# A nanobody against HypA, substitution by substitution

The target is HypA from a Lentisphaerota bacterium, a maturation factor from a family that helps deliver nickel to hydrogenases. The site combines a helical face, a neighbouring strand and several loops, offering nonpolar side chains, exposed backbone and scattered charges.

Target sequence: MHELAIATALAESLIEYMQKHNVKVSCAHVRVGLLSGIDPVALEFAWEPAVENFAGCGLENCKLKINQALLQHRCSECGKVFEFKNWQIECPECKKETLRRESGSEFVLESIEVEDV

Starting nanobody: QVQLQESGGGLEQPGGSLRLSCATSGVTSFISEIGWYRQAPGKQRELVATFILRYGTFYADFVEGRFTISRDNAKNTVYLQMNGLRPEDTAVYYCHAEIFDLPKLRIDEYWGQGTQVTVSS

Structure prediction before any mutation:
Amino acid sequence: MHELAIATALAESLIEYMQKHNVKVSCAHVRVGLLSGIDPVALEFAWEPAVENFAGCGLENCKLKINQALLQHRCSECGKVFEFKNWQIECPECKKETLRRESGSEFVLESIEVEDV
Amino acid sequence: QVQLQESGGGLEQPGGSLRLSCATSGVTSFISEIGWYRQAPGKQRELVATFILRYGTFYADFVEGRFTISRDNAKNTVYLQMNGLRPEDTAVYYCHAEIFDLPKLRIDEYWGQGTQVTVSS
């Protein structure tokens, strides 16, 4: 399952951060684009098994919070940016097929919440 | 190394057909998007058709049901079946993919070299 491999890689990244900064990470906030091919429900389910691969590393109570990002498009005529839940090609202002998708396929660790050890 | 290799372009008559192929290699994780864009001389590159993992296929309005995107996973190949060709379909057709890079925890994009499609007037 792709989501388990992603969750495992995320856990590794957080462990490196905790070791470098001598902190405990209590929550990780990730932003997942609608077109990333990553299922946020599957990623949530993969989190616990992924953390178990690193038993004793301090992630046992770390929560994963997933925010699904909308698709950003830029009009090549007017330059304005619009957000949609679906892929769009027509600019709402220009009424021409001038939109180009600029985002919506990202996976980003946006923030973490930490505690002193 | 991720590589995208297009083939199948050529010269056709109006109303004719071509099948484009995009063979993928070097993918170590998963492809989140794979499809076709085109660029005519003096124009911007535009979406033709694409497949997006878990969300389905999307076609540009100008396709008007004439083109079909399909996959052969055993051959790691994506096809564009182009029917009812028109002179305005003349362009370089590019395979495009967005692929998750697991070590970097991000999605990177890749382009093929392009294959020329020419439809006579």

Residues are numbered sequentially along each chain, without an antibody numbering scheme. All structures and effects on binding here are computed, and none is measured. Each design is made from the best so far, the incumbent, and ranked against it. Substitutions are always in the nanobody.

## 1. E33L

E33L, in CDR1, ranks higher than the starting design. The glutamate has no stable partner, whereas leucine lightly contacts target L35, W87 and R101. Nanobody S32 also gains a hydrogen bond to the backbone of target S36. A nonpolar side chain probably suits this largely hydrophobic spot better than an unpaired charge. This design becomes the incumbent.

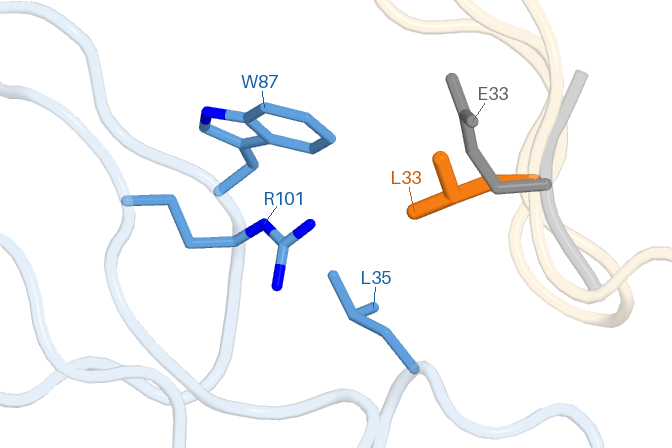
E33L beside target L35, W87 and R101, with the old side chain in gray, the new one in orange and target residues in blue. In every panel, a dashed line is a polar contact in that particular model; some don't hold up in repeat predictions, and the text doesn't count them.

## 2. L105R

With L105R in CDR3, the design ranks lower. Leucine lies against target A9, L10 and F107, while arginine keeps only A9 and reaches to S13. Nanobody S32 and R54 also lose contacts with target S36 and D39, respectively. The likely cost is trading hydrophobic cover for a charge, and L105 stays.

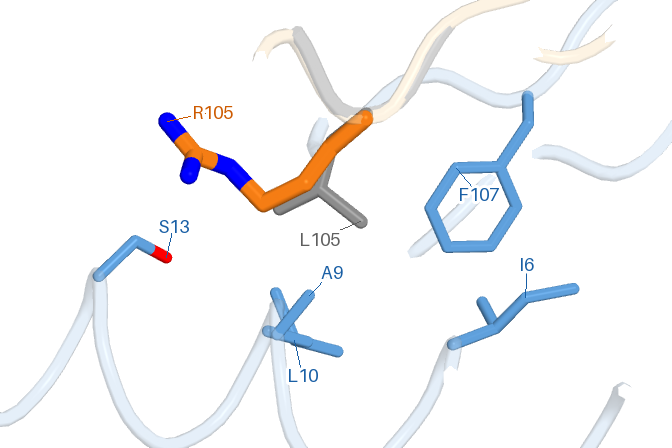
L105R with target A9, L10, S13 and F107.

## 3. F30G, Y55H and E98K

Together, F30G, Y55H and E98K rank far lower, and no reliable complex is predicted. In the incumbent, F30 of CDR1 covers target H2, I6, G37 and I38, and Y55 of CDR2 rests on target L34 and L35. E98 of CDR3 forms a salt bridge to target R101 and a hydrogen bond to S105. Removing the phenyl ring or reversing that charge could each be damaging, but the effects cannot be separated.

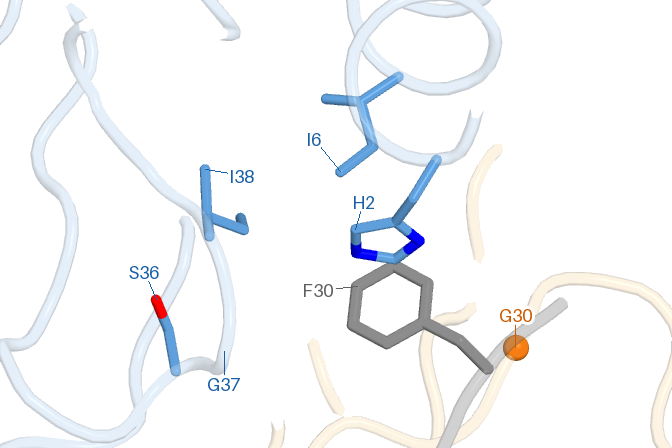
F30G with target H2, I6, G37 and I38.

## 4. R54N and E98D

The pair R54N, in CDR2, and E98D ranks lower. Position 54 exchanges contact with target D39 for a hydrogen bond to the G37 backbone. Aspartate at 98 keeps both links to target R101 and S105, though its shorter reach may make them less favourable. The contacts do not single out a cause, and neither change is kept.

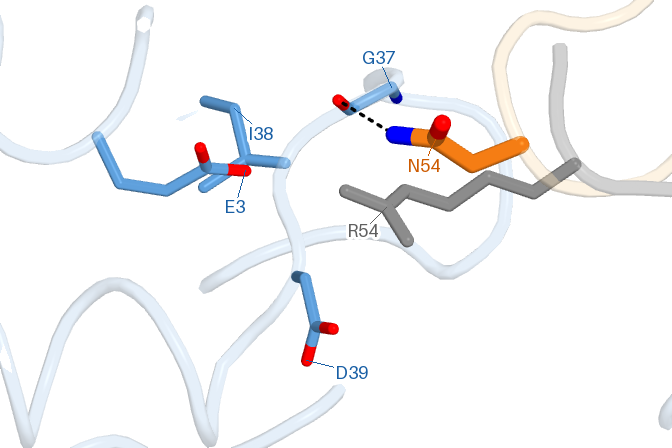
R54N with target E3, G37, I38 and D39.

## 5. F58H, F100A and I107V

Combining F58H in CDR2 with F100A and I107V in CDR3 gives a design that ranks far lower and has no trustworthy placement on the target. F58 normally meets target W87 and I89, F100 sits against I6, I38 and F107, and I107 against S36. Stripping nonpolar surface from several places at once plausibly explains the loss.

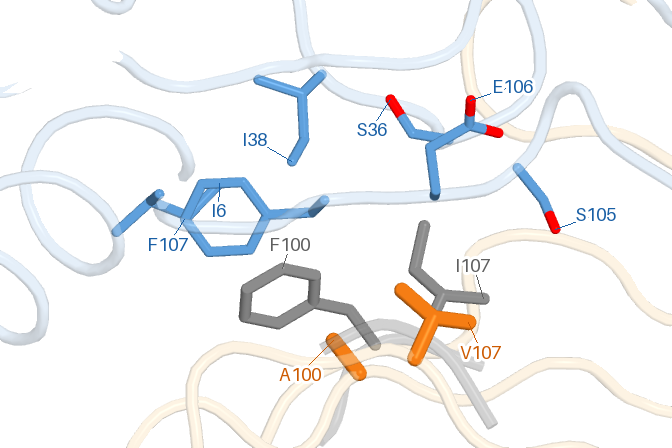
I107V and F100A with target I6, S36, I38 and F107.

## 6. Y55I and F58Y

Y55I with F58Y ranks about level with the incumbent, which stays. Both residues keep their target neighbours, L34 and L35 for position 55 and W87 and I89 for position 58, but touch them more lightly. These positions seem to tolerate some variation among bulky side chains.

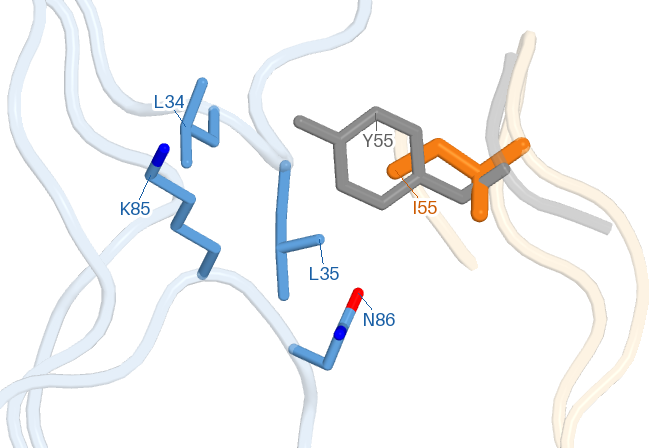
Y55I with target L34 and L35.

## 7. S32A and Y55H

S32A, in CDR1, paired with Y55H ranks higher. Alanine gives up the serine's hydrogen bond but stays against target S36. Histidine keeps contact with target L35 and hydrogen-bonds to the L34 backbone, which its compact polar ring may be well placed to reach. Neither substitution can take sole credit, although Y55H is evidently tolerable outside the combination in design 3. Both pass into the new incumbent.

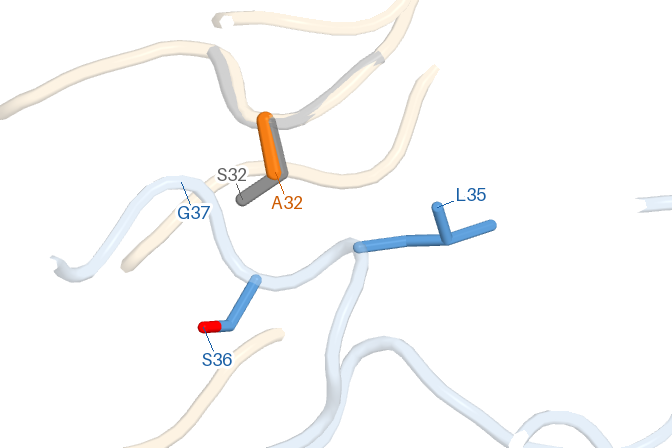
S32A with target L35, S36 and G37.

## 8. I107D

I107D ranks lower. Isoleucine rests on target S36, whereas aspartate only grazes S36, S105, E106 and F107. A carboxylate beside target E106, with no compensating salt bridge, is probably unfavourable.

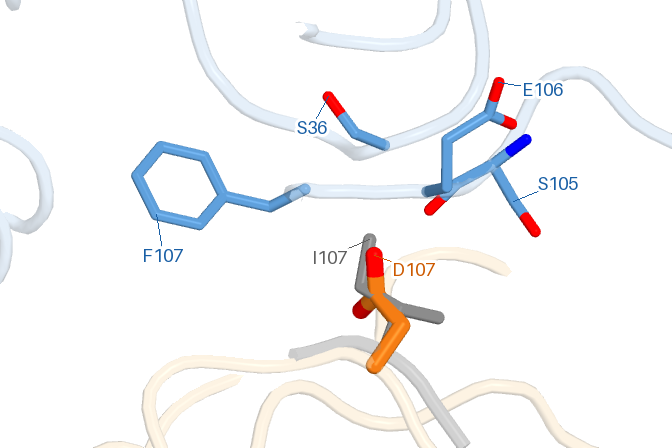
I107D with target S36, S105, E106 and F107.

## 9. I107S

The ranking is essentially unchanged by I107S, and isoleucine stays. Serine loses the contact with target S36 and just brushes S105. Since shrinking this side chain costs so little, the aspartate's penalty more likely comes from charge than from lost bulk.

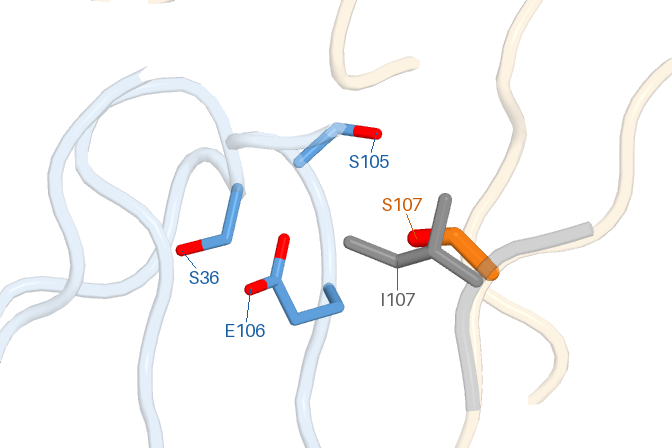
I107S with target S36, S105 and E106.

## 10. R54N

On its own, R54N ranks about the same and is not adopted. In the present incumbent, arginine makes a salt bridge to target E3 and a hydrogen bond to the G37 backbone, while asparagine merely skims G37. Those links apparently add little. This points toward E98D as the liability in design 4, although the background has since changed.

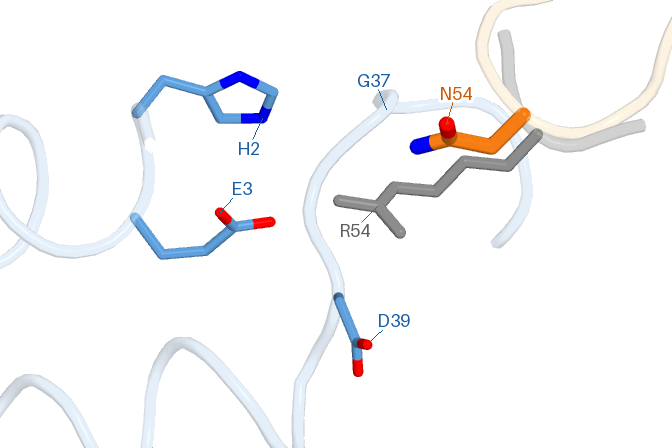
R54N with target E3, G37 and D39.

## 11. L33Q

The design carrying L33Q ranks lower. Leucine now sits against target L35, and glutamine shifts to W87 instead. Leucine has outranked both glutamate and its neutral amide here, which suggests a preference for hydrophobicity beyond simply removing a charge.

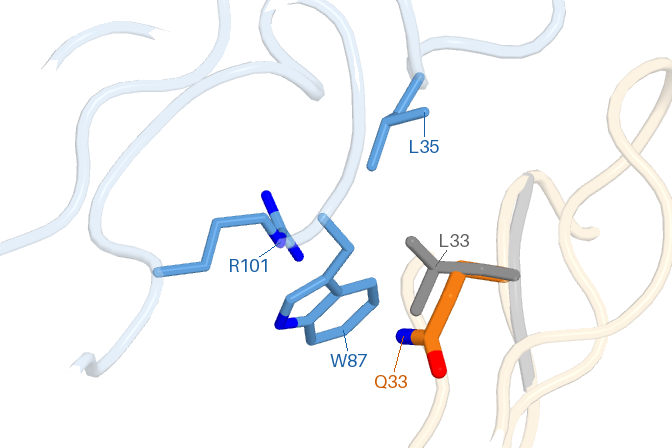
L33Q with target L35, W87 and R101.

## 12. A32I and L53S

A32I, together with L53S in CDR2, ranks far lower. Isoleucine still meets target S36, but serine only weakly replaces the leucine's contact with G37. Nearby, nanobody F30 loses target G37 and I38, and nanobody L33 loses L35. Crowding at 32 may displace CDR1, or the smaller residue at 53 may withdraw support.

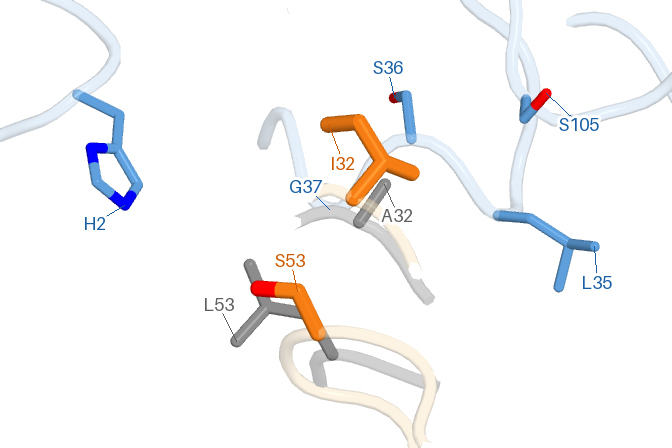
A32I and L53S with target L35, S36 and G37.

## 13. I52F, E98Q and L105E

With I52F in CDR2, E98Q and L105E, the design ranks far lower and yields no dependable binding geometry. I52 fits against target L35 and W87, where a ring may be too large. Glutamine at 98 cannot form the salt bridge to target R101, and glutamate at 105 would bring charge to target A9 and L10. Any of these could contribute.

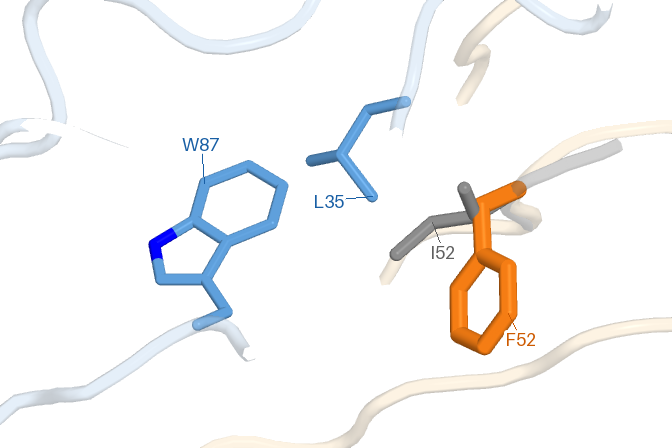
I52F, laid onto the earlier design's pose, with target L35 and W87.

## 14. L102N

L102N, in CDR3, ranks lower. Leucine covers A5, I6 and A9 on the target helix, and asparagine makes only glancing contact with them. A new salt bridge from nanobody R54 to target D39 does not compensate. These target side chains offer an amide no hydrogen bonds, which probably explains the preference for leucine.

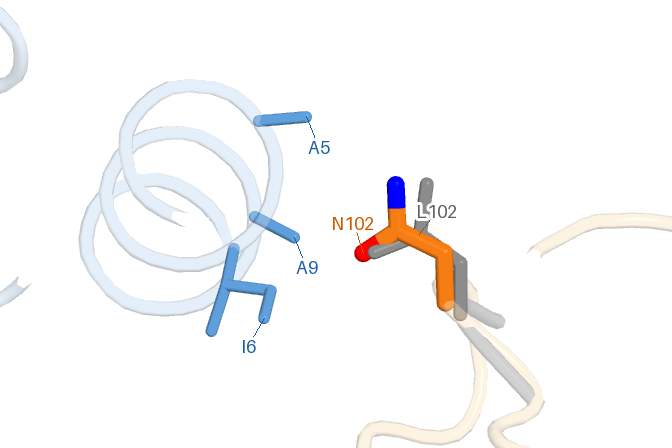
L102N with target A5, I6 and A9.

## 15. L53S and F58W

Pairing L53S with F58W ranks far lower. Serine again has little hold on target G37. Tryptophan keeps target W87 and I89 and adds a hydrogen bond to the W87 backbone, but nanobody I52 loses its own contact with W87. L53S is shared with design 12, making it a suspect, though it is never tested alone.

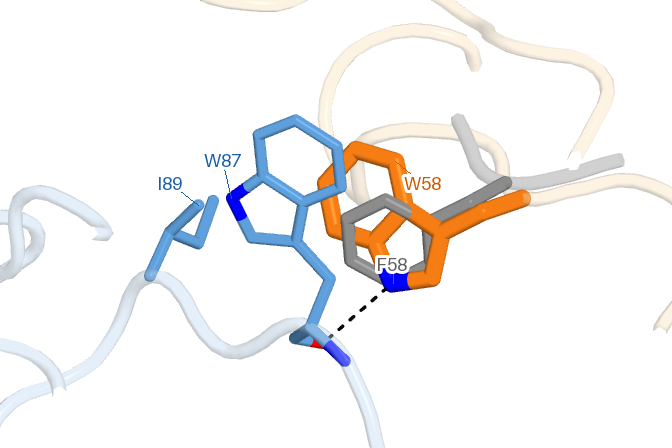
F58W with target W87 and I89.

## 16. R54S, F100H and L102V

The combination of R54S, F100H and L102V ranks lower. Serine at 54 has no lasting target contact. Histidine at 100 gains a hydrogen bond to the target S36 backbone but loses I6 and F107, and valine at 102 no longer reaches target A9. Given the tolerance for asparagine at 54, thinner hydrophobic contact from CDR3 seems the likelier cause.

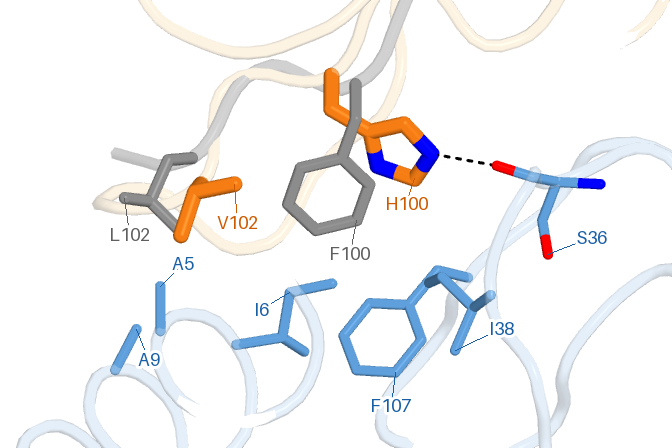
F100H and L102V with target A5, I6, A9, S36, I38 and F107.

## 17. L53K, K104R and I107H

L53K, with K104R and I107H in CDR3, ranks higher. Lysine maintains contact with target G37, perhaps through its aliphatic stem, and neither residue at 104 engages the target steadily. Histidine at 107 lies against target S36 and E106 and hydrogen-bonds to the backbones of S36 and S105. Nanobody R54, meanwhile, gives up its bonds to target E3 and G37 and meets D39. The histidine's bonds are an attractive explanation, but its effect is not isolated. All three substitutions are carried forward.

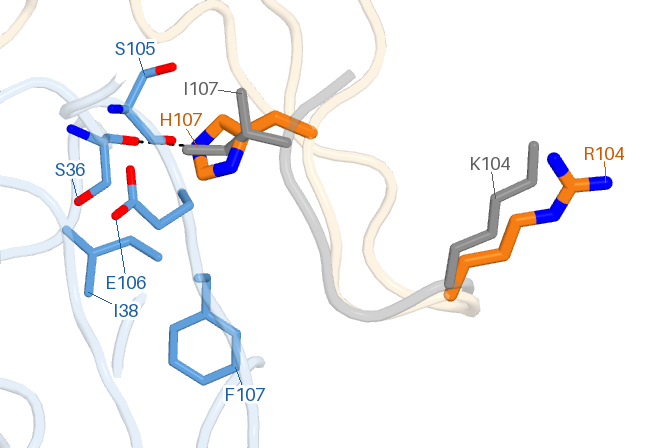
I107H and K104R with target S36, S105 and E106.

## 18. D101N

D101N, in CDR3, leaves the ranking about where it is, so the incumbent stands. Neither side chain makes a persistent target contact, consistent with this charge mattering little.

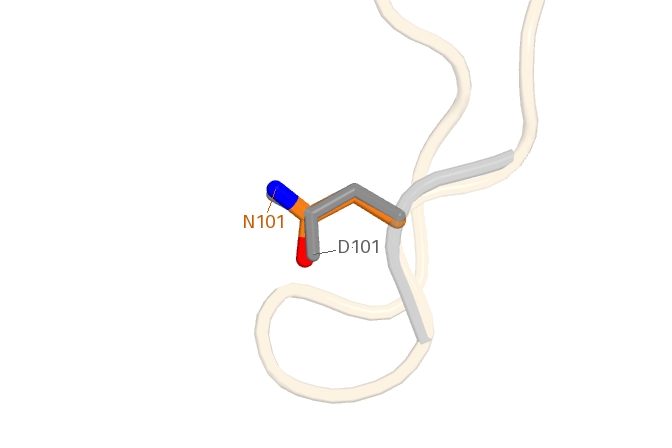
D101N, with no target residue close enough to be drawn.

## What HypA wants from a binder

The best overall is design 17, carrying S32A, E33L, L53K, Y55H, K104R and I107H. It ranks far higher than the start, and its interface is predicted with confidence.

Final nanobody: QVQLQESGGGLEQPGGSLRLSCATSGVTSFIALIGWYRQAPGKQRELVATFIKRHGTFYADFVEGRFTISRDNAKNTVYLQMNGLRPEDTAVYYCHAEIFDLPRLRHDEYWGQGTQVTVSS

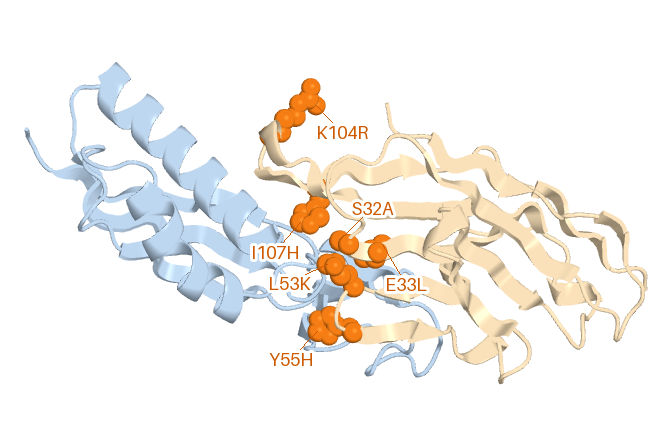
The final complex, with the target in pale blue, the nanobody in pale orange and side chains that differ from the start as orange spheres.

The predictions favour hydrophobic cover on two patches. Nanobody F30, F100, L102 and L105 share the one formed by the target helix, I38 and F107. Nanobody L33, I52 and F58, helped by framework L47 and T50, cover target L35, W87 and I89. Single substitutions support leucine at 33, 102 and 105, while the case for the phenylalanines and I52 rests on contacts and combined changes.

Around these patches, the favoured nanobody has histidines at 55 and 107 bonding to exposed target backbone, and glutamate at 98 paired with target R101. It keeps a small residue at 32 and a long one at 53, though these preferences also come from combinations. Positions 54 and 101 each tolerate asparagine.

The predictions argue against polar or charged replacements on the hydrophobic patches and against an acid at nanobody 107, beside target E106. More tentatively, they discourage serine at 53 and any departure from glutamate at 98. An extra hydrogen bond or salt bridge does not appear to make up for lost nonpolar contact.